Student: A helix methionine with acidic neighbours stands out at this site on the PH domain of Caenorhabditis elegans kinase akt-2. The binder is a nanobody, numbered sequentially rather than by an antibody scheme.

Target: DIVIESWLHKKGEHIRNWRPRYFILFRDGTLLGFRSKPKEDQPLPEPLNNFMIRDAATVCLDKPRPNMFIVRCLQWTTVIERTFYADSADFRQMWIEAIQAVSS

Starting binder: QVQLVESGGGLAQAGGSLRLSCAASGRIFRFRTFAWFRQPPGKEREFVAAGIRIDGSTYYADSVKGRFTISRDNAKNTVYLQMNSLKPEDTAVYYCAAGFIEYSSREGSYLYWGQGTQVTVSS

The two are predicted to dock like this:
Amino acid sequence: DIVIESWLHKKGEHIRNWRPRYFILFRDGTLLGFRSKPKEDQPLPEPLNNFMIRDAATVCLDKPRPNMFIVRCLQWTTVIERTFYADSADFRQMWIEAIQAVSS
Amino acid sequence: QVQLVESGGGLAQAGGSLRLSCAASGRIFRFRTFAWFRQPPGKEREFVAAGIRIDGSTYYADSVKGRFTISRDNAKNTVYLQMNSLKPEDTAVYYCAAGFIEYSSREGSYLYWGQGTQVTVSS
Repeated sequence: DIVIESWLHKKGEHIRNWRPRYFILFRDGTLLGFRSKPKEDQPLPEPLNNFMIRDAATVCLDKPRPNMFIVRCLQWTTVIERTFYADSADFRQMWIEAIQAVSS
Repeated sequence: QVQLVESGGGLAQAGGSLRLSCAASGRIFRFRTFAWFRQPPGKEREFVAAGIRIDGSTYYADSVKGRFTISRDNAKNTVYLQMNSLKPEDTAVYYCAAGFIEYSSREGSYLYWGQGTQVTVSS
């Protein structure tokens, strides 16, 4: 079950540039990122990003970009931090609420 | 926190009408889709209707098409289900649900749920 999907910009882990990705969050906490919006009548392509949202905390920022948010997840024994920005404050809030709902 | 509150349930005769309301409240919140689900006695919860905020599109389960109409008042952040030509088979607890996807008949895609309101249709 998909709970939210939209474009976000994701900060690269090695090269710190912003990359547009179409993200899909599933009820089970799976977060997949794609280069383009997957077609509804086809199997999902291989994702560029595949994250598990569990015990996530979120932090909102408005610099250096408006509508930024950071997602901190425990993966094994390490906290992994991922940074995004959304197209609007409304979309940021929707993503934060969806992430909290699936990670609890 | 977000709350969904249903109202308007009750007893109706077959062939009659009822109108259900669902009001959303909360600090900062915007739903993309409102939906109605129902749980008949002894059965699993099933999809009834959904309305998409951005383009006003509506979707209905086959069992209610032509009899039920979903509508909304964006200023009040409230959704309605007009139920006409009621049948005993429409007897169920009706739930309002809201989520951030554009459309789904799957209950797992909805993040917020009301407490439900009983609708009973007698013959």

How do they meet?

Tutor: Every structure and binding effect here is computed, not measured. That methionine, target M94, touches binder R32 and F100. Binder R30 in CDR1 pairs with target D90, while CDR3 stretches from the helix to the target's first residues, D1 to I4.

Student: Does R30K with Y110F make a weaker or stronger partner?

Tutor: Weaker, the prediction says, so the start remains the running best. Binder R30 lies against target D90 in a salt bridge, and binder Y110 grazes target R27. Lysine keeps the charge but lacks arginine's flat guanidinium group, which might matter, though the variant has no reliable pose to inspect.

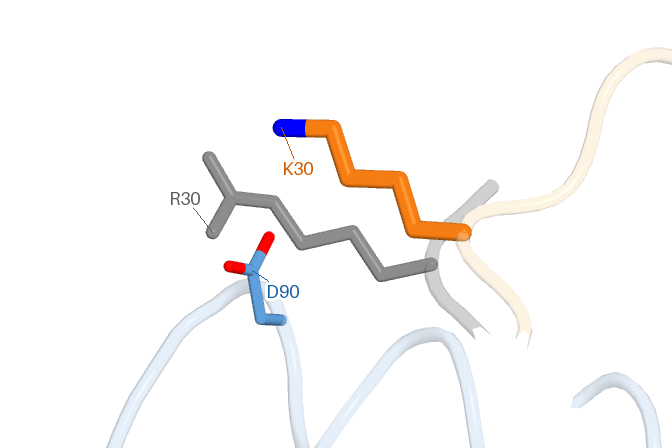
R30K beside target D90, with the old side chain gray, the new one orange and the target blue. Only one of the repeated predictions is pictured each time, with dashes for its possible hydrogen bonds; the text counts only contacts that most of the models share.

Student: Is R32M with G108Y favourable?

Tutor: No, it is predicted to be unfavourable. Binder R32 rests on target M94, while binder G108 skims target D1, V3 and R27. A tyrosine may crowd that spot, but the variant's placement is uncertain.

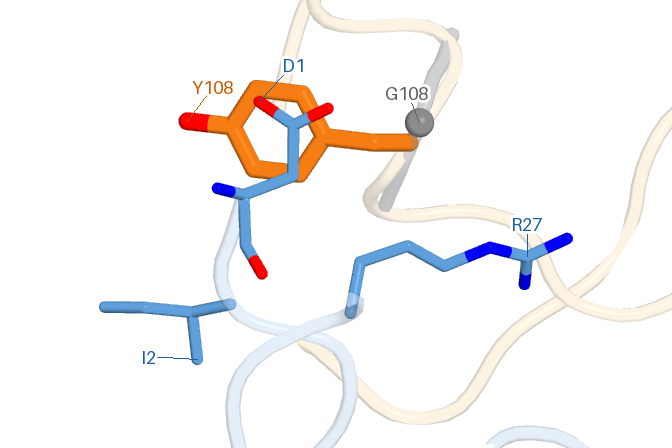
G108Y laid onto the earlier pose, near target D1, I2 and R27.

Student: Should I101V with E102G bind worse than the running best?

Tutor: No, it is expected to bind better, and both mutations carry forward. Binder I101 packs against target I2 and V3, whereas valine makes a backbone-to-backbone hydrogen bond with V3. Position 102 has no lasting contact either way. Perhaps a smaller side chain and a flexible glycine let the loop settle against the strand. Elsewhere, binder R53 gains a salt bridge to target D90, while binder R30 stops packing there and Y112 loses its hydrogen bond to target E97.

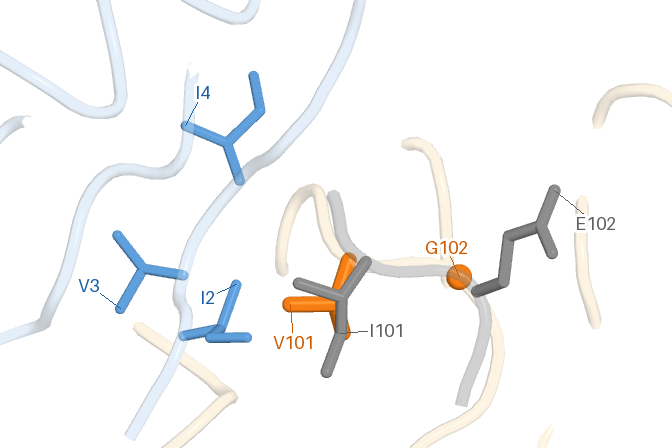
I101V and E102G with target I2, V3 and I4.

Student: Is V101R with S109T neutral?

Tutor: No, it is predicted to be very detrimental. Binder V101 and S109 hydrogen-bond to the target backbone at V3 and I2. Bulkier side chains may obstruct that close approach, though no dependable pose emerges.

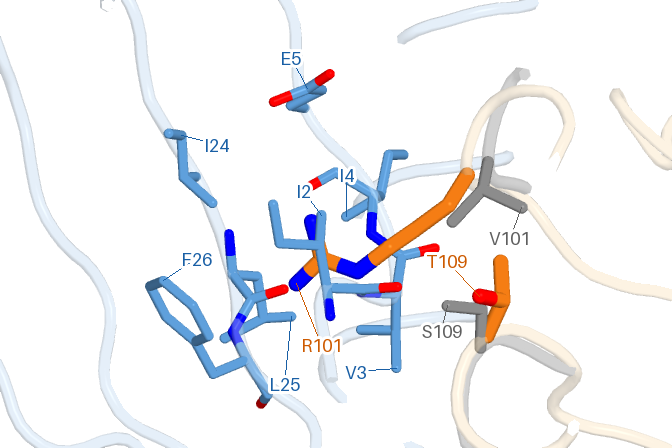
V101R and S109T on the earlier pose, with target I2 to E5 and I24 to F26.

Student: Is the R27Y, Y112F variant weaker or stronger?

Tutor: Apparently neither in the model, so it is not kept. Binder residue 27 trades a salt bridge with target E97 for packing against it. Binder residue 112 brushes target E97 and A101 before, and only A101 after.

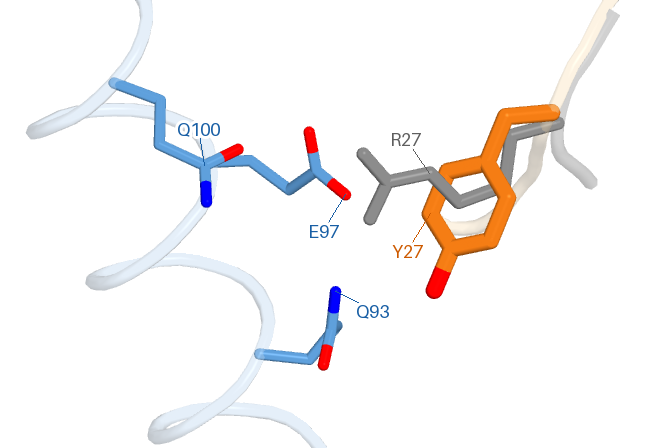
Binder R27Y with target Q93, E97 and Q100.

Student: Would F29Y with R106Q help?

Tutor: No, predicted binding is far worse. Binder F29 leans on target E97, and binder R106 pairs with target D1. Glutamine removes a charge and tyrosine adds a hydroxyl, but without a trustworthy pose the cause stays open.

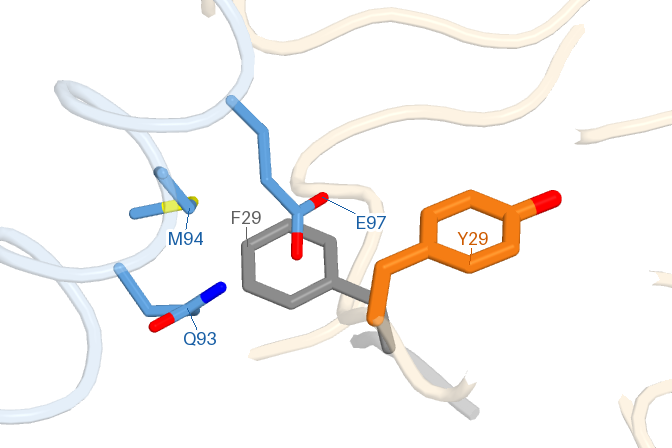
F29Y with target Q93, M94 and E97.

Student: Should R32N with L111M fall behind the running best?

Tutor: Yes, far behind, by prediction. Binder R32 now only grazes target E5, F91 and M94, but binder L111 sits on target V3, A98 and A101. Flexible methionine may fit that nonpolar patch less well than branched leucine, although the variant cannot be placed reliably.

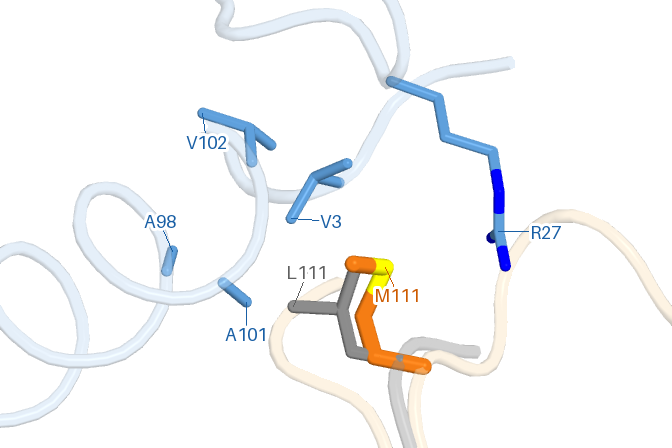
L111M with target V3, A98 and A101.

Student: Is I28T with Y112F a neutral change?

Tutor: No, it is modelled as beneficial and becomes the running best. Binder residue 28 has no steady contact in either form, and 112 loses its faint touch on target E97 and A101. The contacts don't explain this gain.

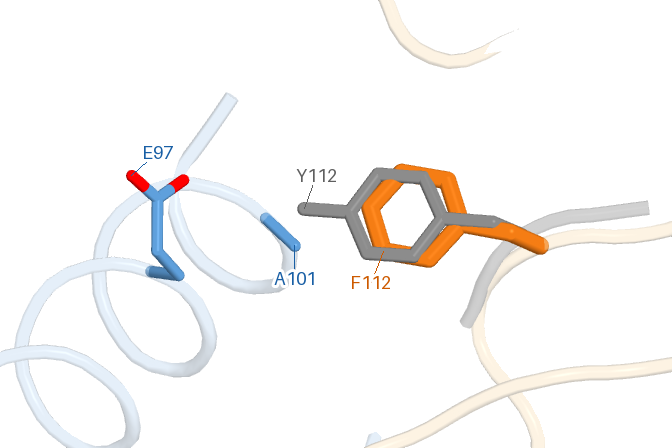
Y112F with target E97 and A101.

Student: Do F29S, G99A, F100Y and Y103F together weaken or strengthen binding?

Tutor: They strengthen predicted binding, and all are kept. Binder Y100 retains phenylalanine's packing on target I4 and M94, gives up A98, and hydrogen-bonds to E97 instead of packing on it. Tyrosine plausibly suits this border between nonpolar and acidic surface. Binder S29 drops the old ring's contacts with target Q93, M94 and E97, while positions 99 and 103 make no steady contact.

Elsewhere, binder R27 now lies against target Q93, and binder R30 against target F91 and M94. The binder loses R53's salt bridge, V101's backbone bond and L111's contact with target A101. No single mutation can take the credit.

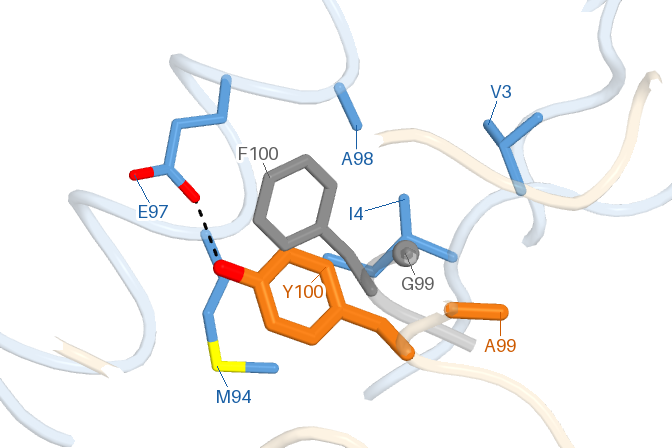
F100Y and G99A with target I4, M94, E97 and A98.

Student: Are R27T, S109D, Y110R and L111F favourable together?

Tutor: No, the prediction is strongly unfavourable, with no settled pose. In the running best, binder R27 forms salt bridges with target D90 and E97, which threonine cannot. Binder S109 bonds to target I2, Y110's backbone bonds to target R27, and L111 covers target V3 and A98, so several contacts are at risk together.

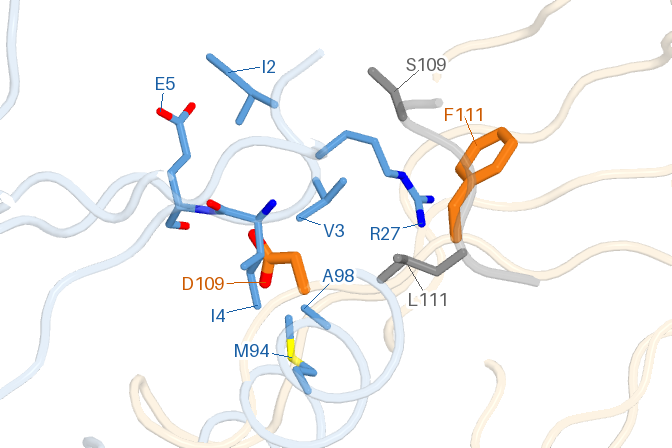
S109D and L111F on the earlier pose, near target I2, V3 and A98.

Student: Should R27K with F112Y bind worse than the running best?

Tutor: Yes, it is expected to. Binder K27 loses arginine's contacts with target D90, Q93 and E97, suggesting that charge alone is not enough. Binder Y112 hydrogen-bonds to target E97, where F112 packs in the running best. Binder R30 also shifts from target F91 toward D90, Q93 and E97.

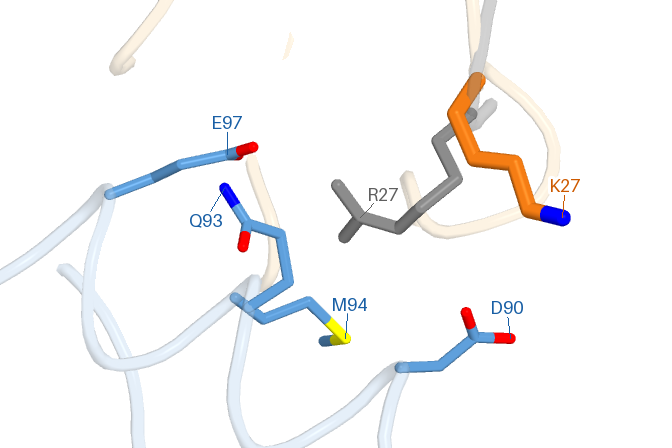
Binder R27K with target D90, Q93, M94 and E97.

Student: Does S109Y with L111V leave binding unchanged?

Tutor: No, computed binding falls sharply, and the pose is unresolved. Tyrosine may be too large where binder S109 bonds to the backbone of target I2, and valine too short to span target V3 and A98 as leucine does.

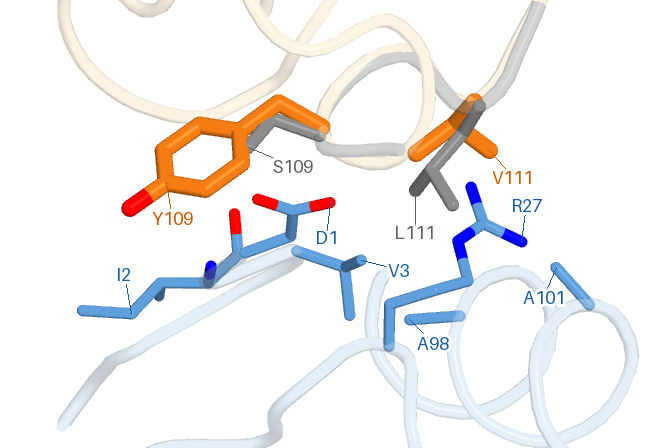
S109Y and L111V on the earlier pose, near target I2, V3 and A98.

Student: Is the R106G, S109F variant a weaker or stronger partner?

Tutor: Much weaker, in the model. Glycine cannot keep binder R106's salt bridge to target D1, and phenylalanine lacks serine's hydroxyl for bonding to target I2. That is inference, since no convincing pose appears.

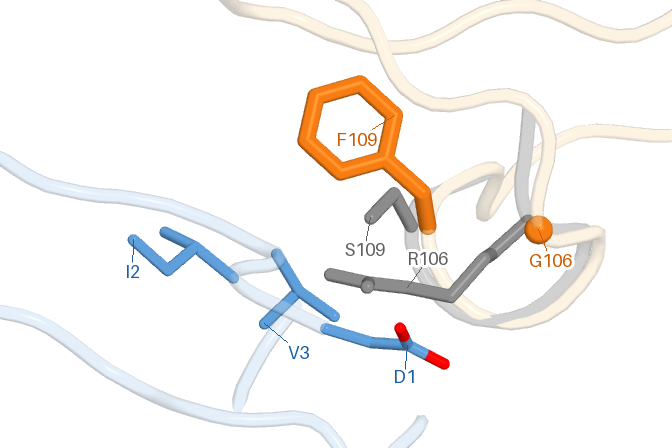
S109F and R106G on the earlier pose, near target D1, I2 and V3.

Student: Is a round of R30E, R106Y, G108H and F112M favourable?

Tutor: No, it is predicted to be highly unfavourable. The original residues contact target D90, D1, R27 and E97 respectively, and their replacements cannot be placed with confidence. Glutamate at binder position 30 could repel target D90, among several possible causes.

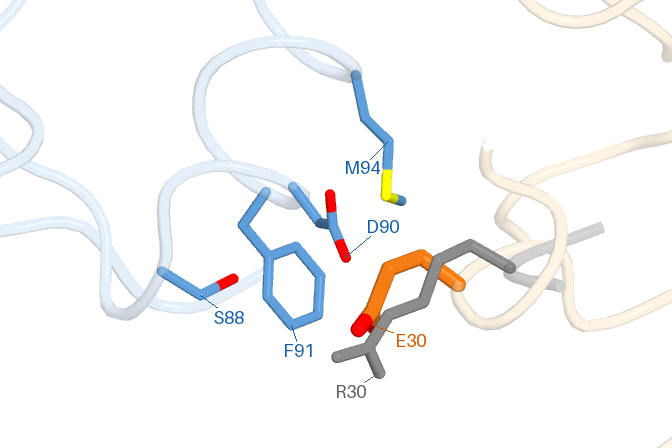
R30E with target S88, D90, F91 and M94.

Student: Should Y110F with L111T do worse than the running best?

Tutor: Yes, far worse by prediction, with no clear pose. Binder Y110 bonds to target R27 through its backbone, which phenylalanine could also do. Suspicion therefore leans toward small, polar threonine replacing leucine over target V3 and A98.

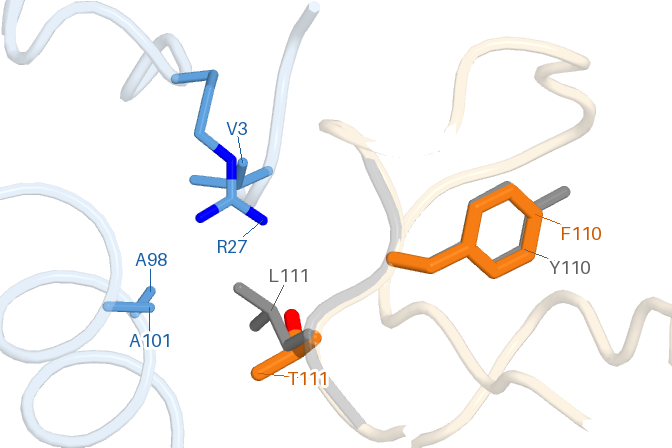
L111T and Y110F on the earlier pose, near target V3, R27 and A98.

Student: Is R30Y with R106S neutral for binding?

Tutor: No, it is predicted to be beneficial, and both carry forward. Binder Y30 replaces the salt bridge to target D90 with a hydrogen bond and packing, while still covering F91 and M94. Its ring and hydroxyl seem to suit this mixed surface. Binder S106 holds target D1 by a hydrogen bond instead of a salt bridge, and binder R27 gains packing on target D90.

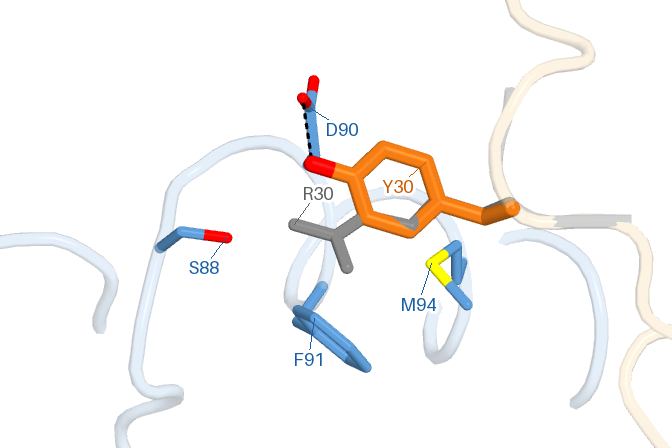
R30Y with target S88, D90, F91 and M94.

Student: Do Y30N, R53T, S106R and F112Y give a weaker or stronger partner?

Tutor: Far weaker, as modelled. Binder N30 touches only target M94, and binder R27 stops packing on target D90. Binder R106 regains its salt bridge to target D1, Y112 swaps packing for a hydrogen bond to target E97, and position 53 stays out of steady contact. Those polar gains apparently cannot offset the lost packing.

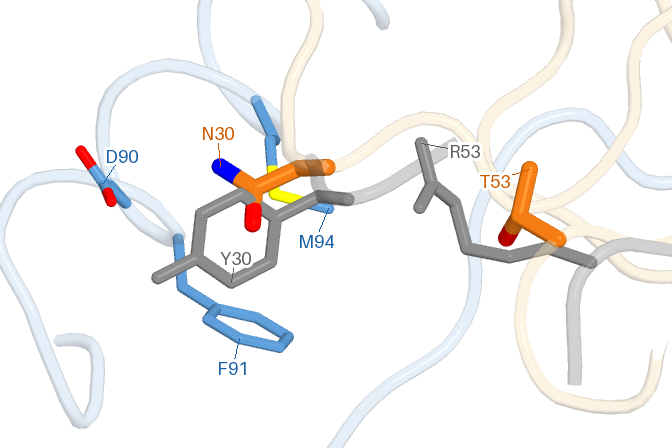
Y30N and R53T with target D90, F91 and M94.

Student: Is G108L with L111F a favourable change?

Tutor: No, expected binding is much poorer, and the pose is uncertain. Binder G108 bonds through its backbone to target R27, and L111 fits against target V3 and A98. Either position may lack room for more bulk.

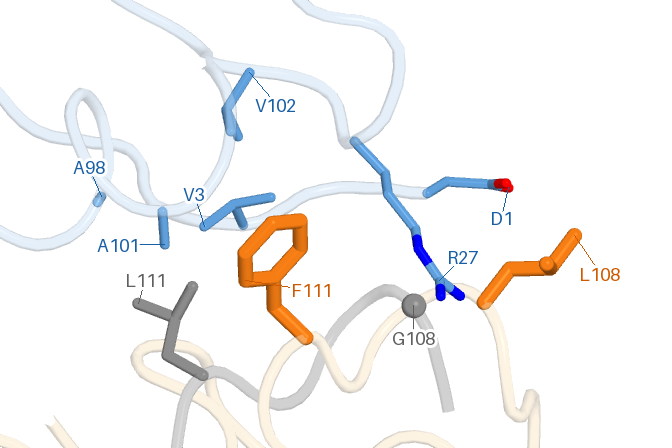
L111F and G108L with target D1, V3, R27 and A98.

Student: Should Y100T with L111F bind worse than the running best?

Tutor: Yes, far worse, the prediction says, again without a reliable pose. Threonine probably cannot span target I4, M94 and E97 as binder Y100 does, and phenylalanine may crowd leucine's place on target V3 and A98.

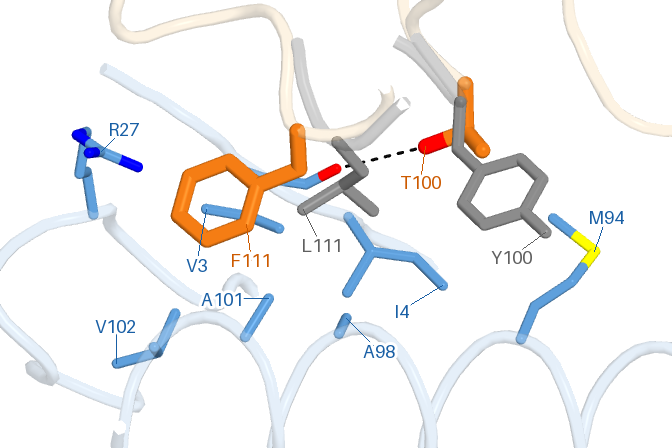
L111F and Y100T with target V3, I4, M94 and A98.

Student: Which design is best overall?

Tutor: The one carrying I28T, F29S, R30Y, G99A, F100Y, I101V, E102G, Y103F, R106S and Y112F. It is predicted to bind far better than the start, with a confidently modelled interface.

Final binder: QVQLVESGGGLAQAGGSLRLSCAASGRTSYFRTFAWFRQPPGKEREFVAAGIRIDGSTYYADSVKGRFTISRDNAKNTVYLQMNSLKPEDTAVYYCAAAYVGFSSSEGSYLFWGQGTQVTVSS

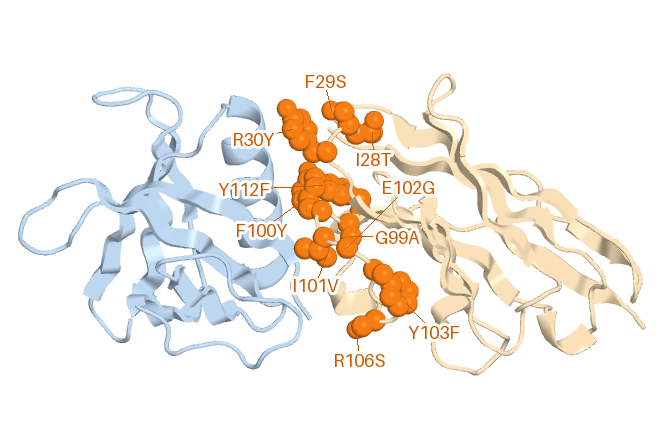
The final complex, target pale blue and binder pale orange, with side chains that differ from the start as orange spheres.

Student: What does this target want from a binder?

Tutor: Along the helix, the predictions favour tyrosines at binder positions 30 and 100, packing around target M94 and hydrogen-bonding to D90 and E97. They also favour arginine at binder 27 and phenylalanine at 112, both meeting target E97.

Near the target's first strand, they favour compact binder residues: V101 against target I2 to I4, S109 bonded to the backbone of target I2, and L111 across target V3 and A98. The backbones of binder G108 and Y110 hold target R27, and serine at binder 106 appears sufficient for target D1.

They argue against bulk at binder 108 or 109, an acid at 30, losing either helix-facing tyrosine, and replacing S109 or L111. Because the mutations always come in groups, each of these preferences remains an inference.